How can a small helical protein grip a surface where greasy side chains lie among polar loops and exposed backbone groups? That is the problem posed by this site on CheW from Fusibacter, a positive regulator of the chemotaxis kinase CheA. Covering nonpolar surface releases water, but any polar group buried along the way needs a new partner.

The target sequence: MRNRHVDDVGEIKNMPKEIIKYLTFQVDKEVYGFDINFIVDINRIQEITLVPQQDAYVKGVINLRGQIIPVIEIRARFGKSVRAYDDRTCIIVMNFEEYTVGVIVDTVLEVVSVEKDQITSQKNFDKKSRFVQGITKSNDYMITLMDIEKLLFE

The starting design, a 63-residue minibinder: GEIVILTLREHLQVINKARPQFREIAKKNGLDKNDFDDQLEVLFYMLEEYAEEKRERLRRERQ

The predicted pose of the binder on its target:
Amino acid sequence: MRNRHVDDVGEIKNMPKEIIKYLTFQVDKEVYGFDINFIVDINRIQEITLVPQQDAYVKGVINLRGQIIPVIEIRARFGKSVRAYDDRTCIIVMNFEEYTVGVIVDTVLEVVSVEKDQITSQKNFDKKSRFVQGITKSNDYMITLMDIEKLLFE
Amino acid sequence: GEIVILTLREHLQVINKARPQFREIAKKNGLDKNDFDDQLEVLFYMLEEYAEEKRERLRRERQ
Repeated sequence: MRNRHVDDVGEIKNMPKEIIKYLTFQVDKEVYGFDINFIVDINRIQEITLVPQQDAYVKGVINLRGQIIPVIEIRARFGKSVRAYDDRTCIIVMNFEEYTVGVIVDTVLEVVSVEKDQITSQKNFDKKSRFVQGITKSNDYMITLMDIEKLLFE
Repeated sequence: GEIVILTLREHLQVINKARPQFREIAKKNGLDKNDFDDQLEVLFYMLEEYAEEKRERLRRERQ
């Protein structure tokens, strides 16, 4: 049984590396990521049926292959103004617990692989920071990794 | 009635509760359970029921 860690210079390792894959997307010029294990579909924006008496970030519902799926507006969740939708606007459909929910984002980028130990805790106190799991750097840009439970429900 | 605001979680709970009830209603009334317009009709009915129950609960809590 091994119970020690040593770094690359003379190191002894006994912990497995944990890789988490994130689907990256944009809101304005900022890049965000959702853990891909929660994602079941990515669609272009489609007609949304408004539902009355909802929180401001809940946009309404869509028809996804015969199922009613509620959708949220991530810009509204971040306290940003909602912009007009265009041909890059996507709905990221996610499963969380027994629920399925869509999230409207400005555009979807790519899937990136992140080692868990490369995720840095964010300590900013802006409105969206309470929904942040951490940040990481990939290639030439920073990625803000979202806490999905907090984004949807807190 | 008074307008109450329903949370995303409350909407999700009603949607999940509606799925088997929609199927039951469709058996009795001939509604196609996969018809989006019919599903919306059931959903809106159940959301209004939920909102009315929430309004009554809030009134009792204020007394």

Every structure and binding outcome here comes from computation, and nothing has been measured.

At the start, the binder's opening loop runs along target Gln53 to Asp55. Its first helix crosses target Val58, Pro70, Tyr99 and Phe153, and its second lies against target Thr49, Val51 and Ile68. Each mutant is built from, and compared with, the current lead, which is initially this design. All mutations are in the binder.

Does changing Leu6 to Ile and Leu8 to Thr strengthen binding to the target? No, predicted binding gets far weaker. In the lead, Leu8 fills a hydrophobic pocket that includes target Tyr57, Val58, Ile72, Leu152 and Phe153, while Leu6 pairs its backbone with target Gln53 and Asp55. The mutant cannot be placed reliably, so its contacts are unknown. A small, polar threonine probably suits that pocket poorly, though either mutation could contribute.

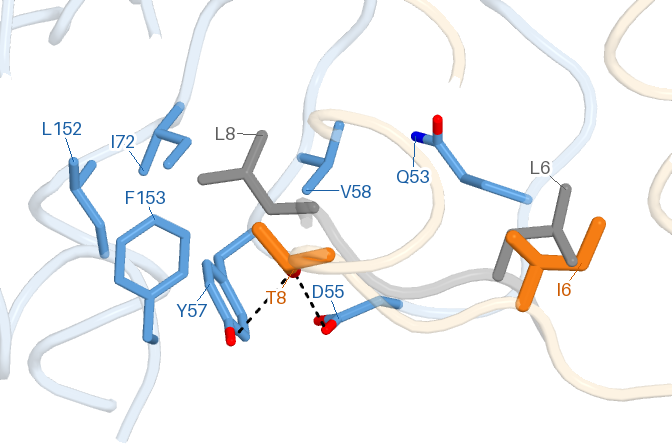
Binder Leu6 to Ile and Leu8 to Thr (old side chains gray, new ones orange), with target residues including Gln53, Tyr57 and Phe153 in blue. In every panel, a dashed line is a polar contact in that particular model; the text follows the consensus of the predictions, so the two can differ.

How does Leu12 to Trp look for binding? Very poor; modelled binding deteriorates sharply. The leucine rests against target Pro70, Tyr99 and Phe153. Tryptophan keeps the first two but trades Phe153 for Thr100, which suggests that its double ring is too large to settle where leucine does.

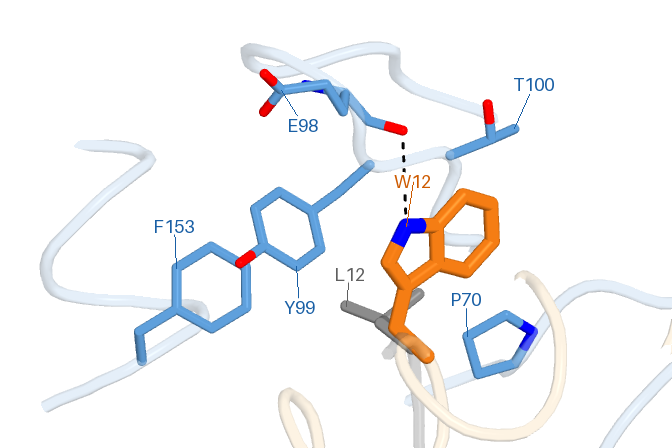
Binder Leu12 to Trp, with target Pro70, Tyr99, Thr100 and Phe153.

Is binding expected to rise after Leu8 to Met and Leu40 to Met? No, it falls. Binder Met8 stays in the pocket but loses target Leu152, while Met40 on the second helix adds target Val61 to its contact with Thr49. Elsewhere, binder Ile15 and Leu43 both let go of target Ile68. The flexible methionines may seat the helices less snugly, but their effects cannot be separated.

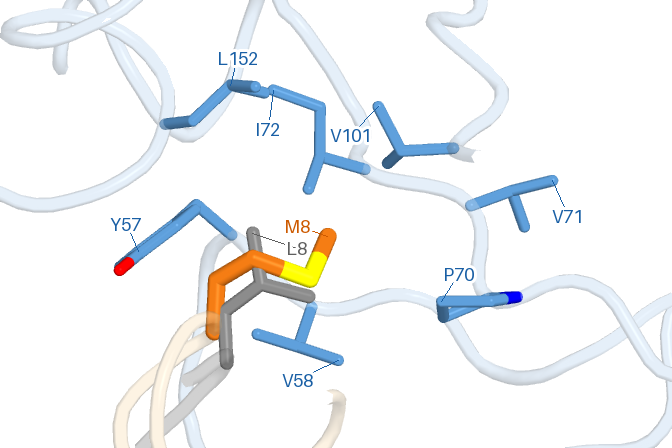
Binder Leu8 to Met, with target Tyr57, Val58, Ile72 and Leu152.

Does Leu8 to Phe tighten the interaction? No, computed binding stays about the same, and leucine is retained. The ring touches the same target residues as leucine, so the pocket seems to accept a larger hydrophobic group without rewarding it.

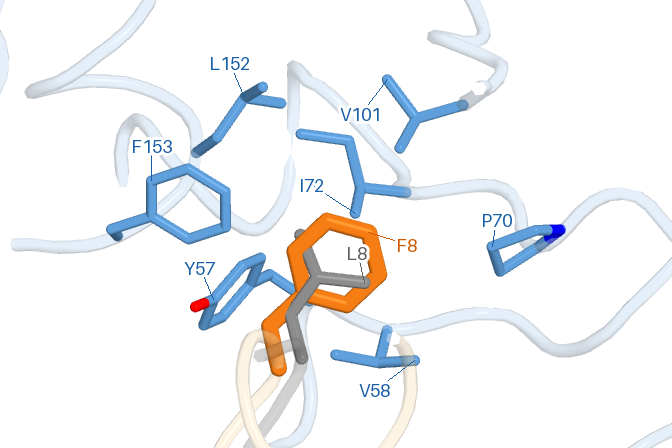
Binder Leu8 to Phe, with target Tyr57, Ile72, Leu152 and Phe153.

How do Arg19 to Gln and Gln39 to Trp look together? Poor; predicted binding deteriorates. Binder Arg19 and Gln39 form hydrogen bonds to the target backbone at Ile68 and Gly66, respectively. The shorter Gln19 only grazes the target, and Trp39 still leans on target Ile68 but lacks the bond to Gly66. Losing these polar anchors is a plausible cause, with each one's share unknown.

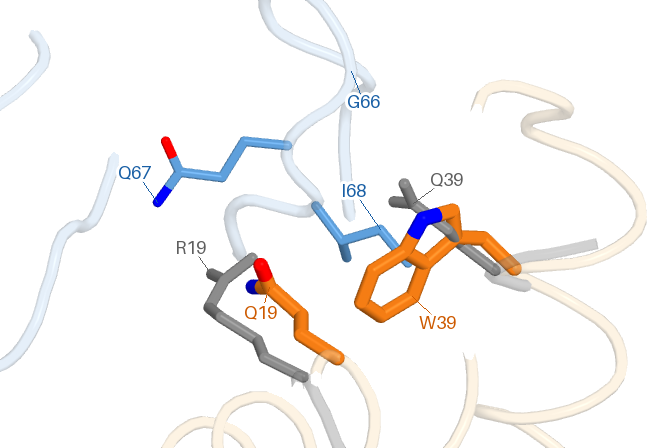
Binder Arg19 to Gln and Gln39 to Trp, with target Gly66, Gln67 and Ile68.

Does binding rise after Val42 to Phe? Yes, it is predicted to rise, and this mutant becomes the current lead. Neither side chain at this second-helix position makes lasting contact with the target, so the contacts do not explain the gain. The ring might steady the binder's own fold, but that is conjecture.

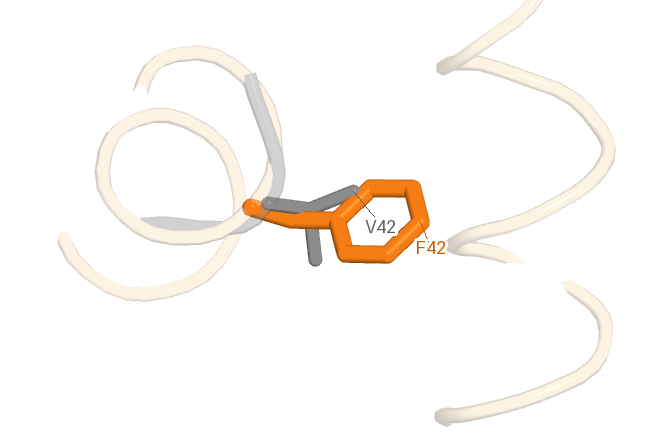
Binder Val42 to Phe, with no target residue near enough to draw.

Does combining Phe44 to Met with Ala51 to Val strengthen binding? Yes, modelled binding strengthens, and both mutations are carried forward. Binder Met44 keeps the contact with target Val51 and adds Pro52. Farther along the helix, the binder's new valine presses on target Gln53, which alanine only brushed. Binder His11 also gains a hydrogen bond to the backbone of target Pro52, although the opening loop loses some contacts. The pair appears to fit the helices more closely around this target loop.

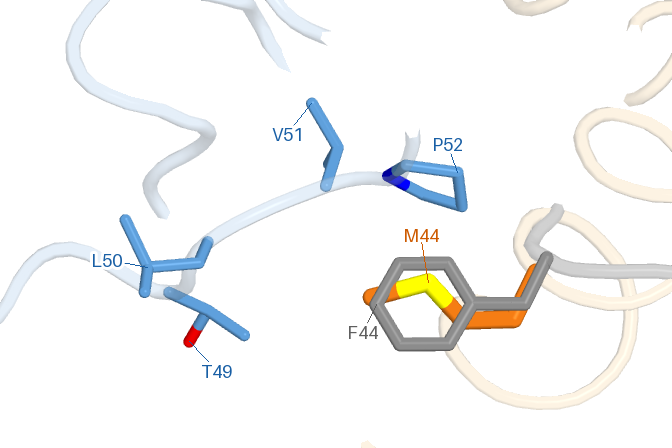
Binder Phe44 to Met, with target Thr49, Leu50, Val51 and Pro52.

What is the outlook for His11 to Phe with Leu47 to Asn? Promising: predicted binding improves, and both join the current lead. Binder Phe11 gives up histidine's hydrogen bond to the backbone of target Pro52, but extends its packing to target Val58, Val61 and Pro70. Binder Asn47, replacing a side chain that could only pack, now bonds to that same Pro52 backbone and to target Gln54. The two may divide the work, one covering nonpolar surface while the other satisfies polar groups.

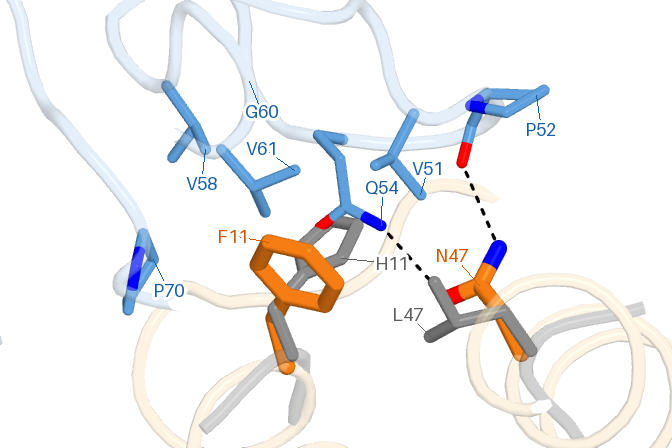
Binder His11 to Phe and Leu47 to Asn, with target Pro52, Gln54, Val58, Val61 and Pro70.

Is there a rise in binding after Val4 to Tyr and Leu12 to Trp? No, computed binding falls steeply. Binder position 4, in the opening loop, hardly reaches target Gln53 with either side chain. Trp12 again picks up target Thr100, this time leaving both Pro70 and Phe153, and the salt bridge from binder Arg9 to target Glu97 disappears. Since tryptophan alone was very damaging earlier, it is the likelier cause.

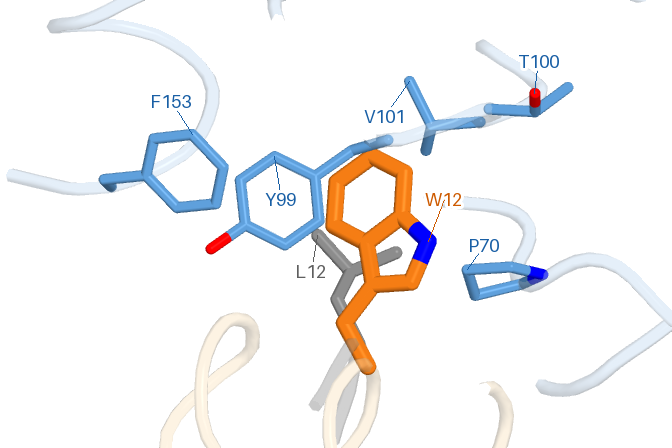
Binder Leu12 to Trp, with target Pro70, Tyr99, Thr100, Val101 and Phe153.

Do Leu8 to Arg and Phe11 to His strengthen binding? No, it is predicted to get much weaker. Binder Arg8 keeps target Tyr57 but abandons the rest of the pocket and lies near target Arg77, another positive charge. Binder His11 touches only target Gln53, and the opening loop loses its backbone bond to that residue. Lost hydrophobic burial and charge repulsion probably compound each other.

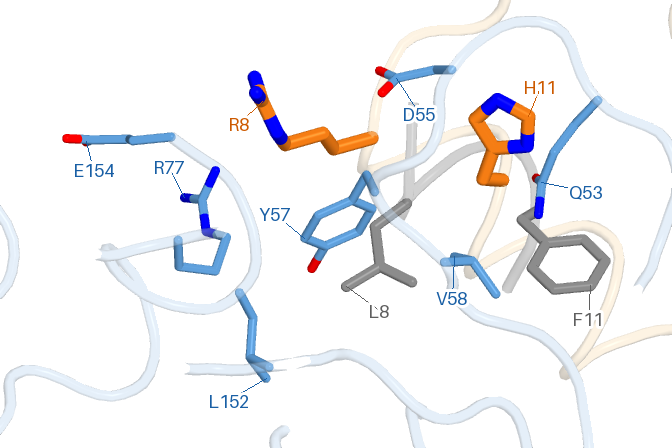
Binder Leu8 to Arg and Phe11 to His, with target Gln53, Tyr57, Val58 and Arg77.

How does Val4 to Ala look for binding? Poor; modelled binding deteriorates. Alanine lies against target Gln54 and Asp55, whereas valine only skimmed Gln53. However, binder Arg19 loses its hydrogen bond to target Ile68, and binder Asn47 no longer packs against target Val51. A shift in the binder's seating may cost more than the local contacts return.

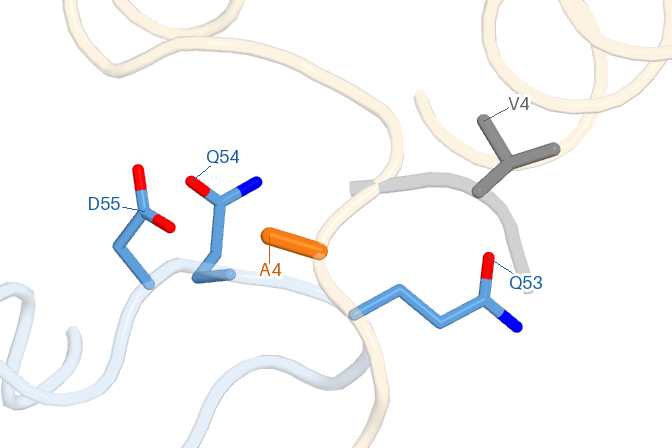
Binder Val4 to Ala, with the old binder laid onto the new pose beside target Gln53, Gln54 and Asp55.

Does binding go up after Met44 to Ile? No, the prediction stays flat, and the lead keeps methionine. Isoleucine loses the contacts with target Val51 and Pro52 at no evident cost. Those contacts therefore seem dispensable here, a reason not to credit Met44 alone for the earlier gain.

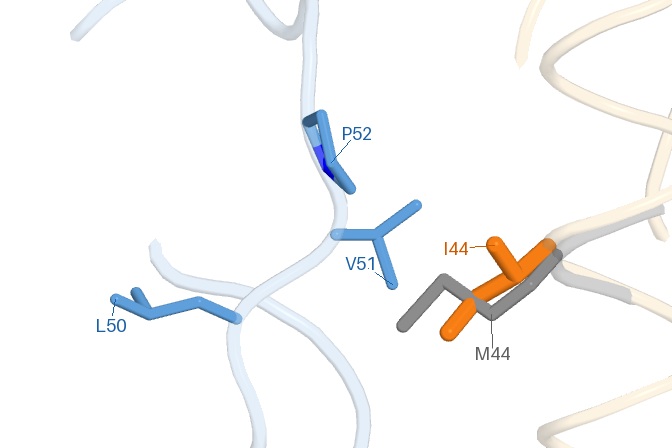
Binder Met44 to Ile, with target Leu50, Val51 and Pro52.

Does Lys33 to Arg strengthen the binder's hold? No, expected binding stays about the same, so lysine remains. This position lies in the loop between the helices, where neither residue steadily engages the target, and the swap preserves the positive charge.

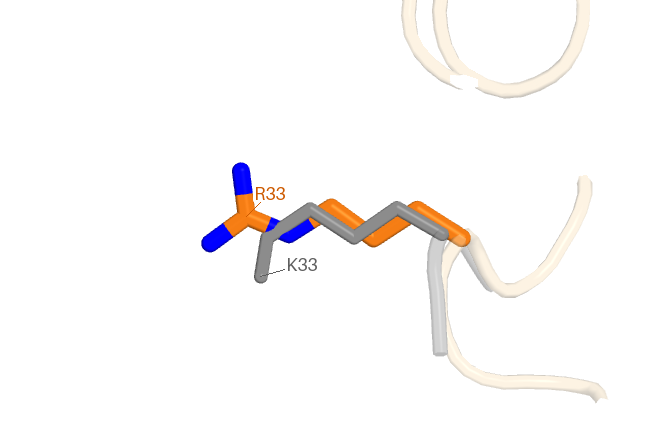
Binder Lys33 to Arg, with no target residue close enough to show.

How does the pairing of Leu6 to Asn and Arg19 to Lys look? Poor; computed binding declines. Binder Asn6 preserves the bonds to target Gln53 and Asp55, which are made by the main chain. Lys19 keeps arginine's charge but, like glutamine before it, misses the backbone of target Ile68. This suggests that arginine's reach and hydrogen-bonding geometry matter, although neither replacement is tested alone.

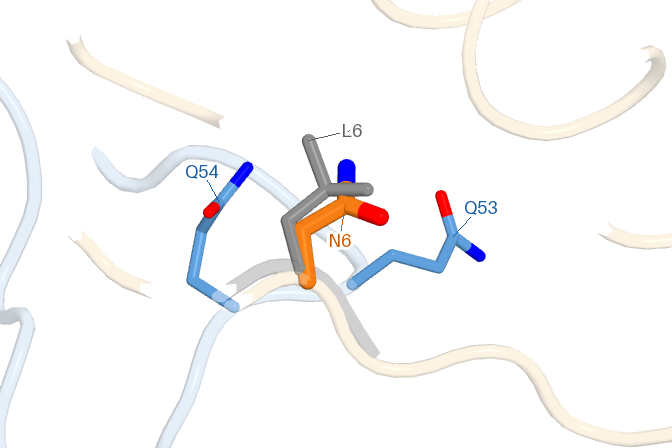
Binder Leu6 to Asn, with target Gln53 and Gln54.

Does binding increase after Leu40 to Asp? No, it is predicted to fall a long way. Aspartate replaces leucine's packing against target Thr49 with a hydrogen bond. On the other helix, binder Gln13 loses target Tyr99, and binder Asn16 loses its bond to the backbone of target Glu98. The new bond probably cannot repay the cost of stripping water from a charged group.

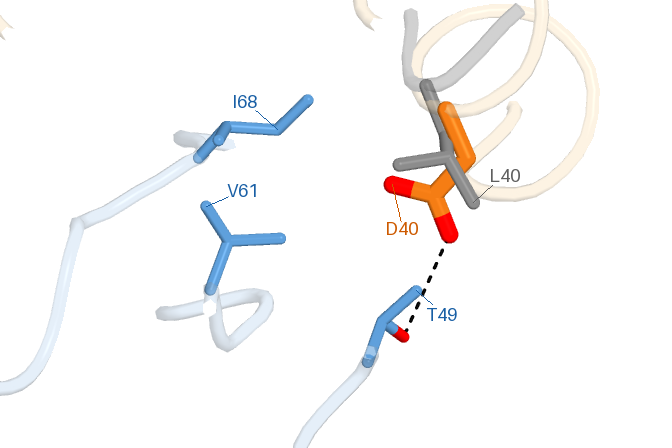
Binder Leu40 to Asp, with target Thr49, Val61 and Ile68.

Does returning Phe42 to Val strengthen binding? No, modelled binding gets weaker, in agreement with the forward mutation. The position still has no stable contact with the target, yet binder Asn16 and Arg19 lose their bonds to the target backbone, and binder Gln13 leaves target Tyr99. Phenylalanine may help indirectly by holding the helices in a useful arrangement.

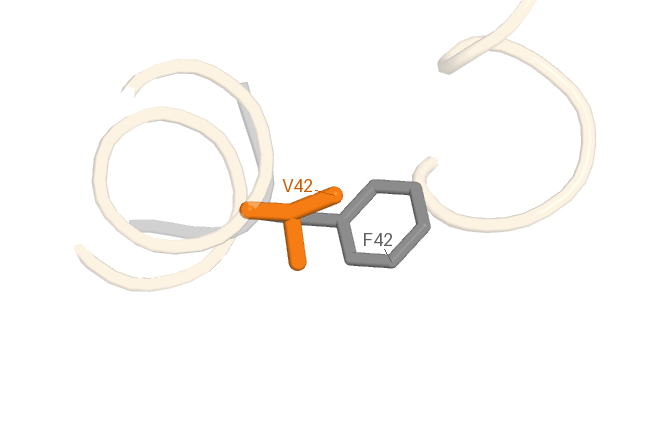
Binder Phe42 to Val, with no target residue within drawing range.

How do Leu8 to Asn and Gln13 to Met look for binding? Poor; predicted binding deteriorates. Binder Met13 rests on target Tyr99 just as glutamine does. Asn8 gains a hydrogen bond to the backbone of target Leu152, but stops packing against Ile72, Leu152 and Phe153. An underfilled hydrophobic pocket is the likelier explanation, though Met13 cannot be ruled out.

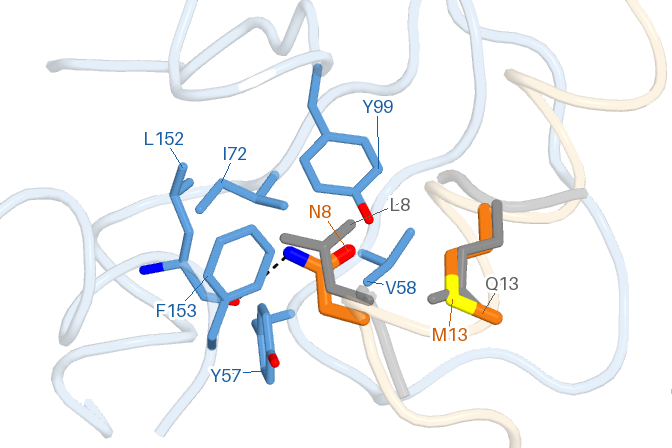
Binder Leu8 to Asn and Gln13 to Met, with target Tyr57, Ile72, Tyr99, Leu152 and Phe153.

The best design overall carries His11 to Phe, Val42 to Phe, Phe44 to Met, Leu47 to Asn and Ala51 to Val. It is predicted to bind far better than the starting design, and its interface is modelled with confidence.

Its sequence: GEIVILTLREFLQVINKARPQFREIAKKNGLDKNDFDDQLEFLMYMNEEYVEEKRERLRRERQ

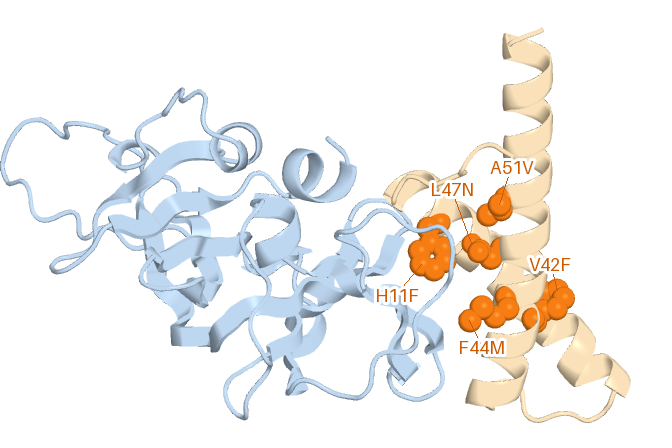
The whole final complex, with the target pale blue, the binder pale orange and side chains that differ from the start as orange spheres.

For this target, the predictions favor a hydrophobic core on the binder's first helix. Position 8 suits leucine or phenylalanine in the pocket around target Tyr57, Ile72 and Phe153. Position 12 suits leucine against target Pro70, Tyr99 and Phe153. Phenylalanine at binder position 11 covers target Val58 and Val61, and is favored in combination with Asn47, which bonds to target Pro52 and Gln54. On the second helix, the predictions prefer leucine at 40 and phenylalanine at 42, the latter despite having no steady target contact. Binder Val51 is favored together with Met44, though isoleucine serves about as well at 44.

Around that core, the favored designs keep hydrogen bonds to the target backbone from binder Asn16, Arg19, Gln39 and the main chain of Leu6, along with the salt bridge from binder Arg9 to target Glu97. Single mutations argue against tryptophan at binder position 12, aspartate at 40, alanine at 4 and valine at 42. Paired mutations argue, less directly, against polar or charged residues at 8 and shorter replacements for Arg19. At positions 8 and 40, mutants that trade nonpolar packing for a new hydrogen bond are predicted to bind less well.